# Mutating a nanobody against a Nostoc metallopeptidase-domain protein

The target is an M10 family metallopeptidase C-terminal domain-containing protein from an unclassified Nostoc; the sequence may cover just one domain.

Target sequence: MANIIGTNGNDTLVGGNGNDTFAFSSYNDGVNSINDFNATNDLIQVSAFGFGGALSTPSLQKSQFTIGTSATTTAQRFIYDNITGALYYDQDGNTGAFTQVKFAQLSAGLSLTNNNFVVV

Starting nanobody (VHH): QVKLQESGGGLVQPGESLTLSCAVSVRVSSIRLFGWYRQAPGKQREMVASIFDSGSTYYLDSVKGRFTVSRDNTKNTVKLQMNSLKPEDTAIYYCNAFNKINGESYVYWGQGTQVTVSS

Here is the predicted structure of the unmutated complex.
């Protein structure tokens, strides 16, 4: 088990074995790649203060996550494109005041859900 | 089912210390993440401190350096040491547990303990 902190810039993060946690303090610091993310065991940790968007703590609500290319509701905040592996954050969902931002690159085809997120 | 019970709250003067304790109905080592949250009247609940099973800790900026979260495997508790308390630390403090089992997340809350720092 390891806690890996995302960096400024476009770095590759490696968890190794065990139940790993990849922590992000904001979504504006470039795109970190996680090549070995395990959807069953691993977590993406995000800062409620740094991300905003009225995120549920400590666990992300199902309504705040979607698989697709963009948010389709006003409640969605995290968007995982399972074709490309891109992970986006959209501060206001589909209301259009904020453009979604890619902050991480995962493998394509992961069975990612809201259960992969912890909000601190 | 995980049960959490907080204790150690009370009324203190500014600059004093308190230790909050959270009794846990399962082994503390079996829980991925413990957190201490607080909620002042009229405000949203906020994370104050958290500790992963790896031992990694995270703190709200305004308490960093003053508060310390820890796991006590001997007493099977999670503790929050609060030093240099300020009136703005006045809130109900909640123990929280988060676990991920077979891909599913489980969240448990205590009932809370009041901390009041005199103004």
């Amino acid at each position: 088990m390891a806690n890996i902190i995302g960096t400024n810039g476009n770095d590759t993060l490696v968890g190794g074995n065990g139940n790993d946690t990849f922590a992000f303090s904001s979504y504006n610091d470039g795109v970190n790649s996680i090549n070995d993310f395990n959807a069953t065991n691993d977590l993406i940790q995000v800062s409620a203060f740094g991300f905003g968007g009225a995120l549920s703590t400590p666990s992300l609500q199902k309504s705040q996550f979607t698989i697709g290319t963009s948010a389709t509701t006003t409640a969605q905040r995290f968007i995982y494109d399972n074709i490309t592996g891109a992970l986006y954050y959209d501060q206001d969902g589909n209301t259009g005041a904020f453009t979604q931002v890619k902050f991480a690159q995962l493998s394509a085809g992961l069975s990612l859900t809201n259960n992969n997120f912890v909000v601190v | 089912q995980v049960k959490l019970q907080e204790s150690g709250g009370g009324l203190v003067q500014p600059g004093e210390s308190l230790t909050l304790s959270c009794a846990v109905s399962v082994r503390v080592s079996s829980i991925r993440l413990f957190g201490w949250y607080r909620q002042a009247p009229g405000k949203q609940r906020e994370m104050v401190a958290s500790i992963f099973d790896s031992g990694s800790t995270y703190y709200l900026d305004s308490v960093k350096g003053r508060f310390t979260v820890s796991r006590d495997n001997t007493k099977n508790t999670v503790k929050l040491q609060m030093n240099s308390l300020k009136p703005e630390d006045t809130a109900i403090y909640y123990c929280n547990a988060f676990n991920k089992i077979n891909g599913e997340s489980y969240v448990y809350w205590g009932q809370g303990t009041q901390v009041t720092v005199s103004s």

The site spans strand residues of the target, including N3, T21, L43, Q45, V118 and V120, together with loop residues such as T57 to S59 and a helical stretch at N115. Both chains are numbered sequentially, without an antibody numbering scheme.

All structures and binding effects here come from computation, not measurement. Mutations are always in the binder, and each mutant is compared with the reference, the leading design at that point, beginning with the starting nanobody.

## Y58->N

With Y58->N in CDR2, predicted affinity is higher. Tyrosine hydrogen-bonds to target N3 and rests against Q45, whereas asparagine bonds to Q45 and touches V120. A smaller polar side chain may fit this strand surface more comfortably. The mutant becomes the reference.

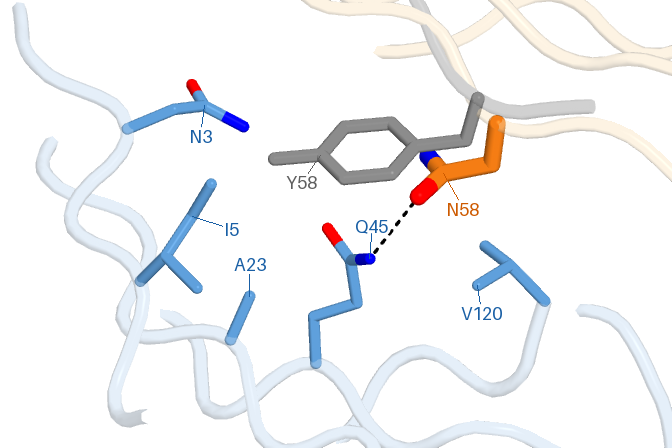
Y58->N near target N3, Q45 and V120, with the old side chain gray, the new one orange and target residues blue. Throughout, dashed lines are the polar contacts of just the one model drawn; a bond that most other predictions lack is treated as absent in the text.

## S50->I

S50->I in CDR2 is predicted to be severely damaging. Serine only grazes target V120, and with isoleucine the complex cannot be placed reliably. There may be too little room for a branched hydrophobic group, so serine stays.

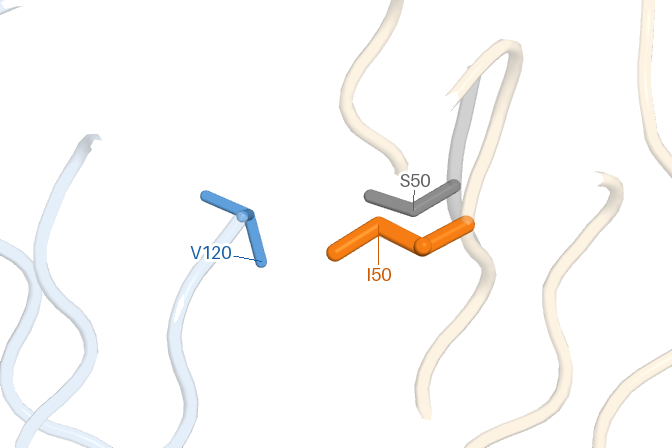
S50->I beside target V120.

## F52->V

Computed binding goes down with F52->V in CDR2. The ring spreads across target N3, T21, Q45 and V118, while valine reaches only N3. Binder N58 also loses its hold on Q45 and V120, suggesting that the ring supports its neighbour as well as covering the strands.

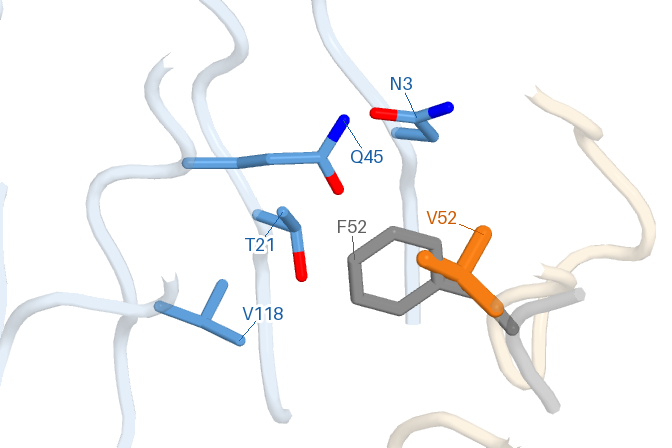
F52->V with target N3, T21, Q45 and V118.

## F98->W

The CDR3 mutant F98->W is less likely to bind, by the model. Phenylalanine sits among target L43, P58, S59 and V118. Tryptophan keeps L43 and P58 and hydrogen-bonds to S59, but loses V118, while binder K100 and S105 give up their bonds to the target N115 backbone. The larger ring probably unsettles the loop, despite new contacts elsewhere.

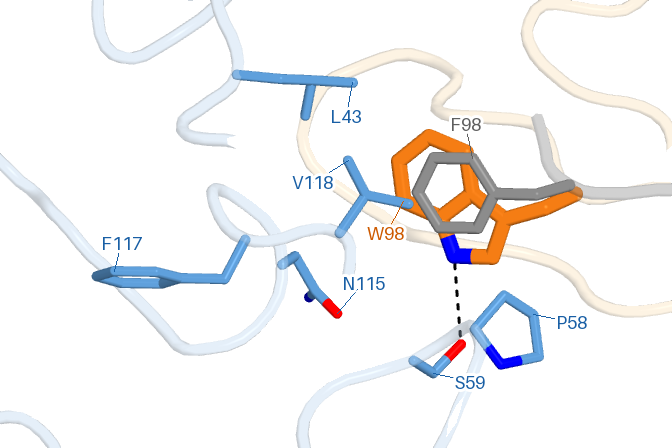
F98->W among target L43, P58, S59 and V118.

## R32->L

Predicted affinity is lower for R32->L in CDR1. Arginine lies along target N19 and L43 and hydrogen-bonds to T21 and the backbones of D20 and N41. Leucine, shorter and without side-chain donors, merely brushes L43. Losing that polar network is the likely cost.

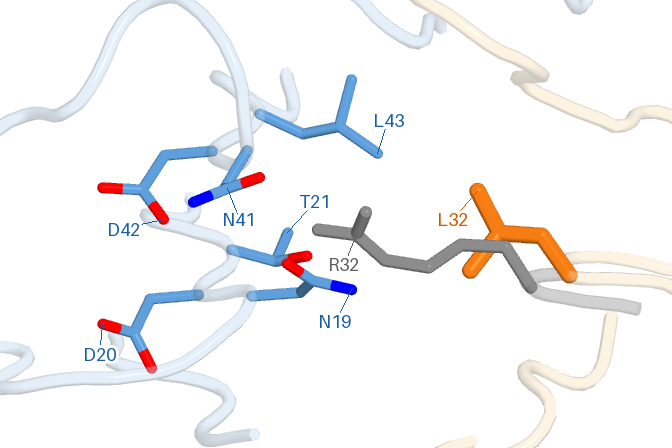
R32->L with target N19, D20, T21, N41 and L43.

## R32->D

R32->D sends computed binding sharply down. No dependable bound arrangement emerges, so the new contacts are unknown. Aspartate lacks arginine's reach and donors, and its negative charge may be unwelcome near target D20 and D42. The reference keeps R32.

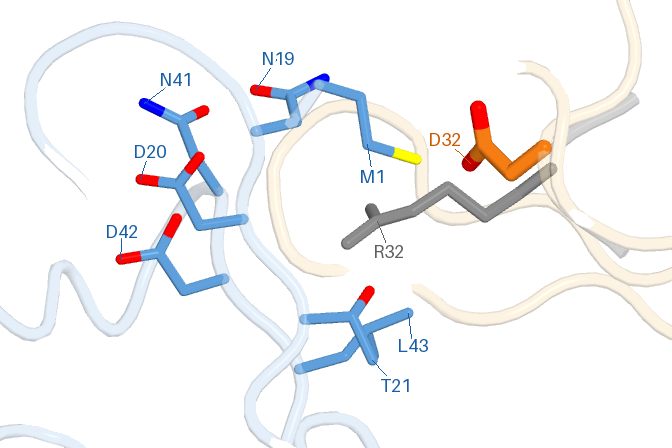
R32->D near target D20, T21, N41 and D42.

## S105->D

In CDR3, S105->D is predicted to be damaging. Aspartate still touches target N115 but loses serine's hydrogen bond to its backbone, and binder E104 loses its own bond to N115. New contacts from the loop to target T40 and N41 apparently fail to make up for a missing hydroxyl donor.

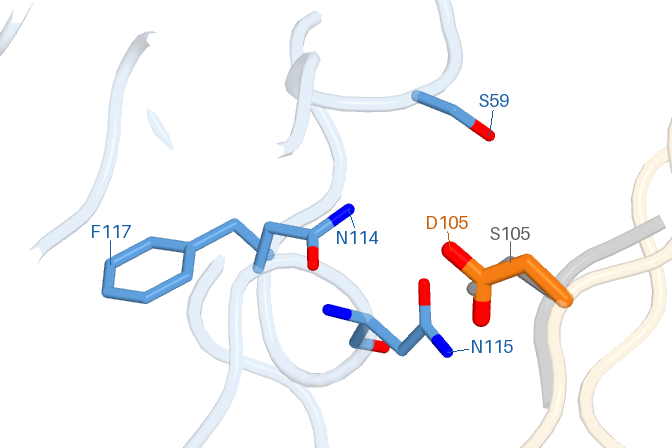
S105->D beside target N115.

## S54->T and S56->L

Together, S54->T and S56->L in CDR2 lower predicted affinity. T54 keeps serine's hydrogen bond to target N3 and adds contact with M1 to N3, while L56 still touches N3. Elsewhere, binder Y37 leaves target T57 and binder N58 leaves V120. Extra bulk may shift the binder, but neither mutation can be singled out.

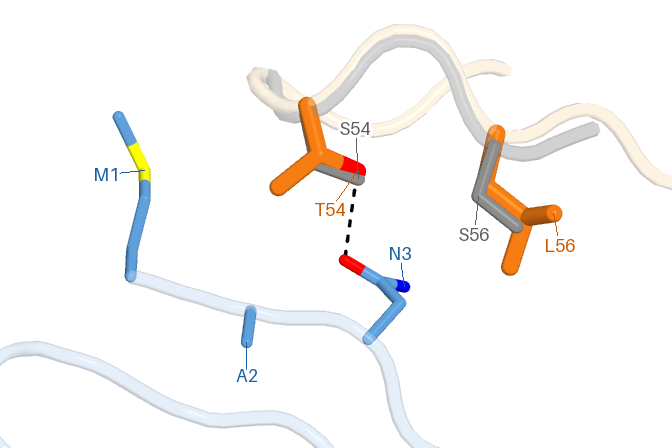
S54->T and S56->L with target M1, A2 and N3.

## N96->F and V107->D

The CDR3 pair N96->F and V107->D is predicted to be advantageous. Both positions touch target P58 before and after. D107 adds contact and a hydrogen bond with S59, and new bonds link binder Y37 to target T57 and the binder S105 backbone to N115.

Aromatic rings suit proline, and carboxylates accept hydrogen bonds from serine, so either mutation could contribute. Both enter the reference.

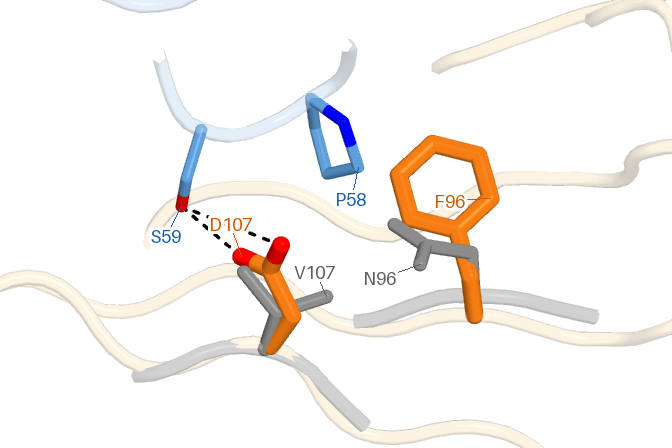
N96->F and V107->D with target P58 and S59.

## F52->L

F52->L makes the nanobody much less likely to bind, by the model. In this reference the ring covers target T21, Q45 and V118. Leucine touches N3 and T21 but misses the others, and binder N58 again loses its bond to Q45. As with valine, hydrophobicity seems no substitute for a broad, flat ring.

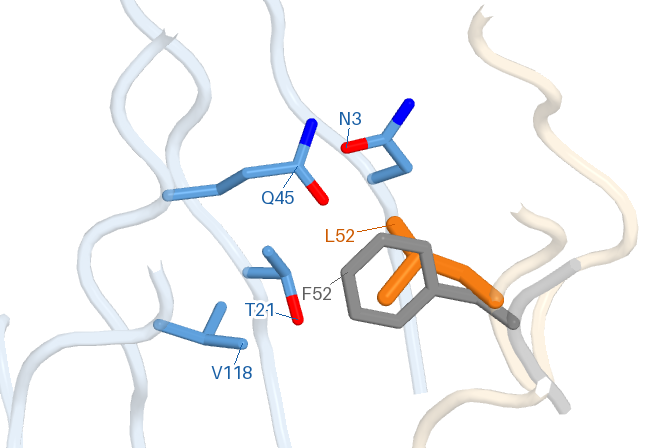
F52->L with target N3, T21, Q45 and V118.

## F34->L

Computed binding goes up with F34->L in CDR1. Neither side chain has lasting contact with the target, so contacts do not explain the gain; altered packing within the nanobody is one possibility. L34 is carried forward.

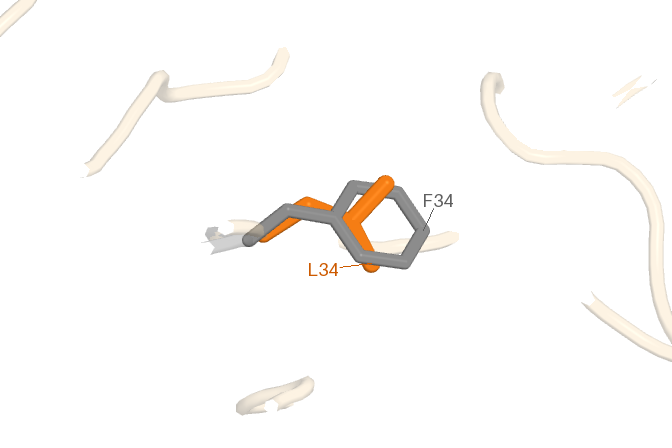
F34->L, with no target residue near enough to draw.

## S56->T

S56->T is predicted to be tolerated, with essentially no change. Serine now both touches and hydrogen-bonds to target N3, whereas threonine only touches it. That bond appears dispensable, and the reference stays as it is.

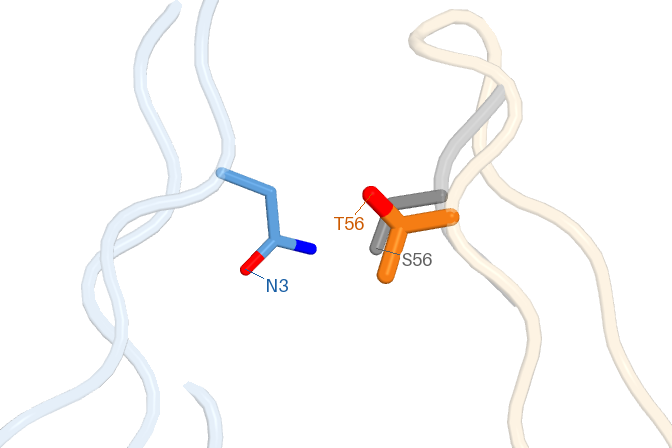
S56->T beside target N3.

## S105->N and D107->N

Predicted affinity falls when S105->N is combined with D107->N. N105 still bonds to the backbone of target N115, but the bond from its own backbone is gone. N107 keeps P58 and the side-chain bond to S59 while losing the bond to the S59 backbone. Either loss could matter, and binder Y37 and M47 gaining contacts with target T57 and P58 does not rescue the pair.

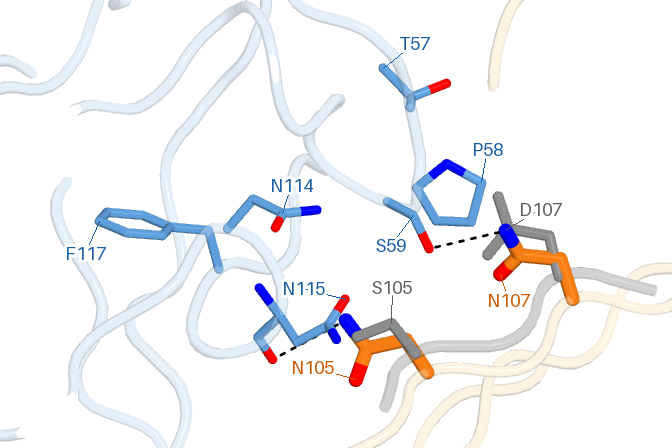
S105->N and D107->N with target P58, S59 and N115.

## K100->R

K100->R in CDR3 leaves computed binding about level. Both long, positive side chains lie against target L43. Lysine bonds to the target backbone at T40, and arginine does so at A39, D42 and N115. More hydrogen bonds need not mean higher predicted affinity, and K100 stays.

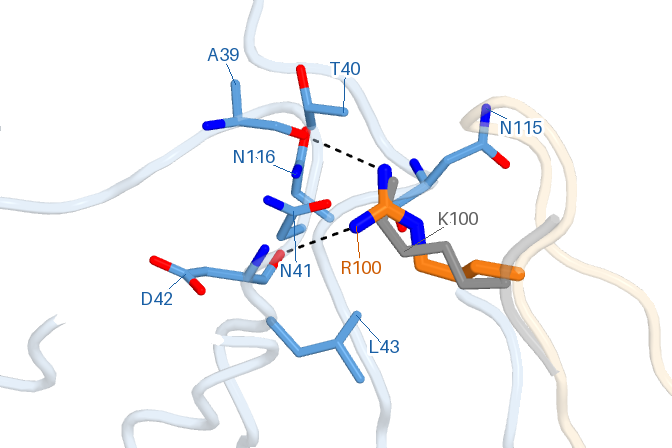
K100->R with target A39, T40, D42, L43 and N115.

## N58->Q

The N58->Q mutant is about as likely to bind, by the model, and is not adopted. Glutamine keeps the contact with target V120 but drops the hydrogen bond to Q45. The earlier gain over tyrosine therefore probably owes more to shedding the ring or touching V120 than to that bond.

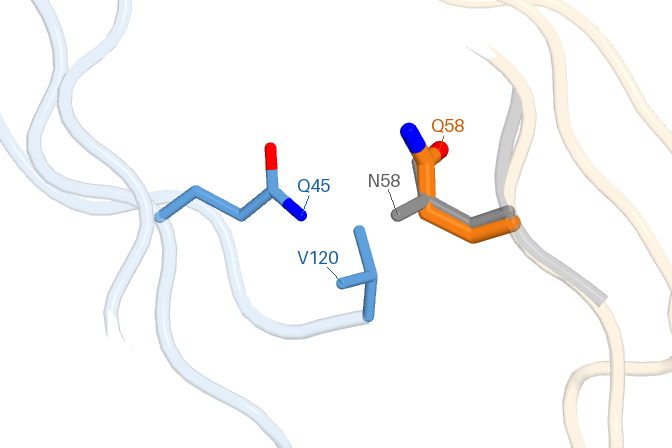
N58->Q with target Q45 and V120.

## S56->A

Predicted affinity hardly moves with S56->A. Alanine touches target N3 without hydrogen-bonding to it, supporting the inference from threonine that this bond adds little. Serine remains in the reference.

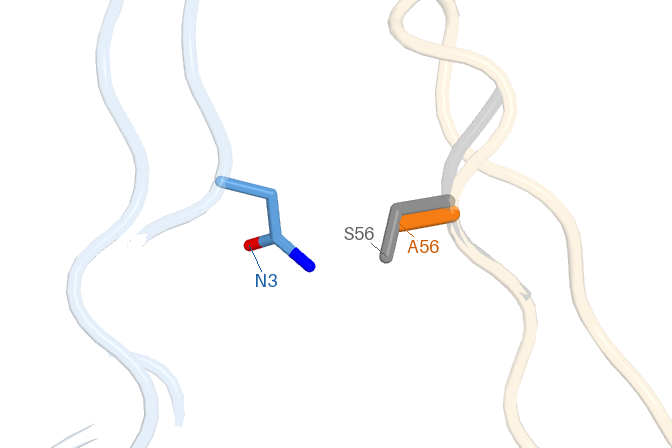
S56->A beside target N3.

## D53->F and D107->N

Pairing D53->F in CDR2 with D107->N is predicted to be highly damaging. F53 touches target M1, as aspartate does, and N107 again loses the bond to the S59 backbone. Binder S54 also slips off M1, and binder S105 loses its close fit against N115. Both pairs containing D107->N fare worse, which casts suspicion on it without isolating its effect.

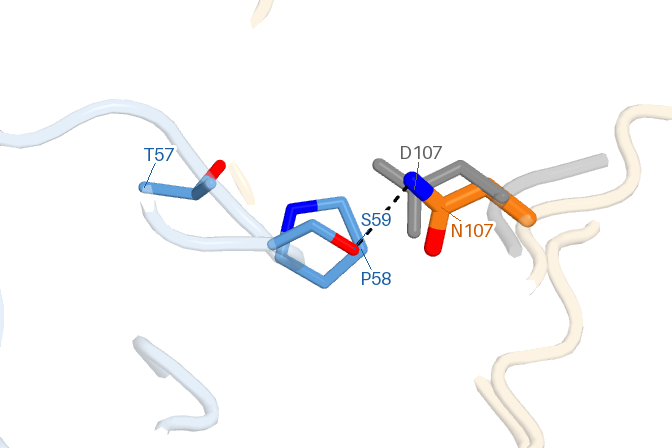
D107->N with target T57, P58 and S59.

## R32->S and F96->Y

Computed binding drops steeply with R32->S and F96->Y together. The mutant yields no trustworthy complex to inspect. Serine is probably too short for arginine's network around target D20, T21 and N41, consistent with the other R32 mutants, but tyrosine's added hydroxyl near target P58 could also contribute.

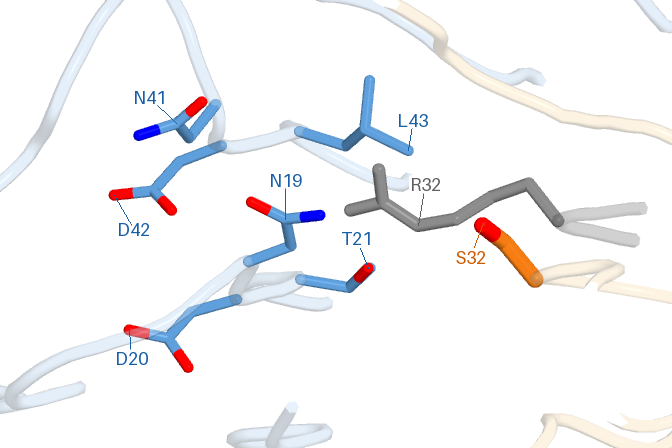
R32->S near target N19, D20, T21 and N41.

## What the predictions favor

The best design carries F34->L, Y58->N, N96->F and V107->D. Its predicted affinity is far higher than that of the starting nanobody, and its interface is modelled with confidence.

Final nanobody: QVKLQESGGGLVQPGESLTLSCAVSVRVSSIRLLGWYRQAPGKQREMVASIFDSGSTNYLDSVKGRFTVSRDNTKNTVKLQMNSLKPEDTAIYYCFAFNKINGESYDYWGQGTQVTVSS

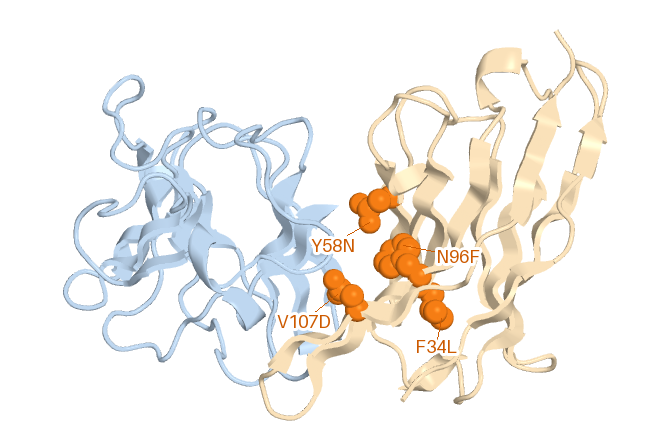
The final complex, with the target pale blue, the binder pale orange and side chains that differ from the start as orange spheres.

The predictions favor a long hydrogen-bond donor, binder R32, reaching target D20, T21 and N41. They also favor phenylalanine at binder 52, over target T21, Q45 and V118, and at binder 98, among L43, P58 and V118. Binder F96 and D107, supported only as a pair, offer a ring to target P58 and an acceptor to S59, while binder S105 supplies a small hydroxyl donor to the N115 backbone.

Other binder positions leave a choice: asparagine or glutamine at 58, lysine or arginine at 100, and serine, threonine or alanine at 56. Away from the interface, leucine is preferred to phenylalanine at 34.

The changes to avoid, by these predictions, are shorter or acidic residues at binder 32, aliphatic replacements at 52, tryptophan at 98, aspartate at 105 and isoleucine at 50. Enlarging 54 and 56 together, or removing the charge at 107, also calls for caution, though the evidence there comes only from paired mutations.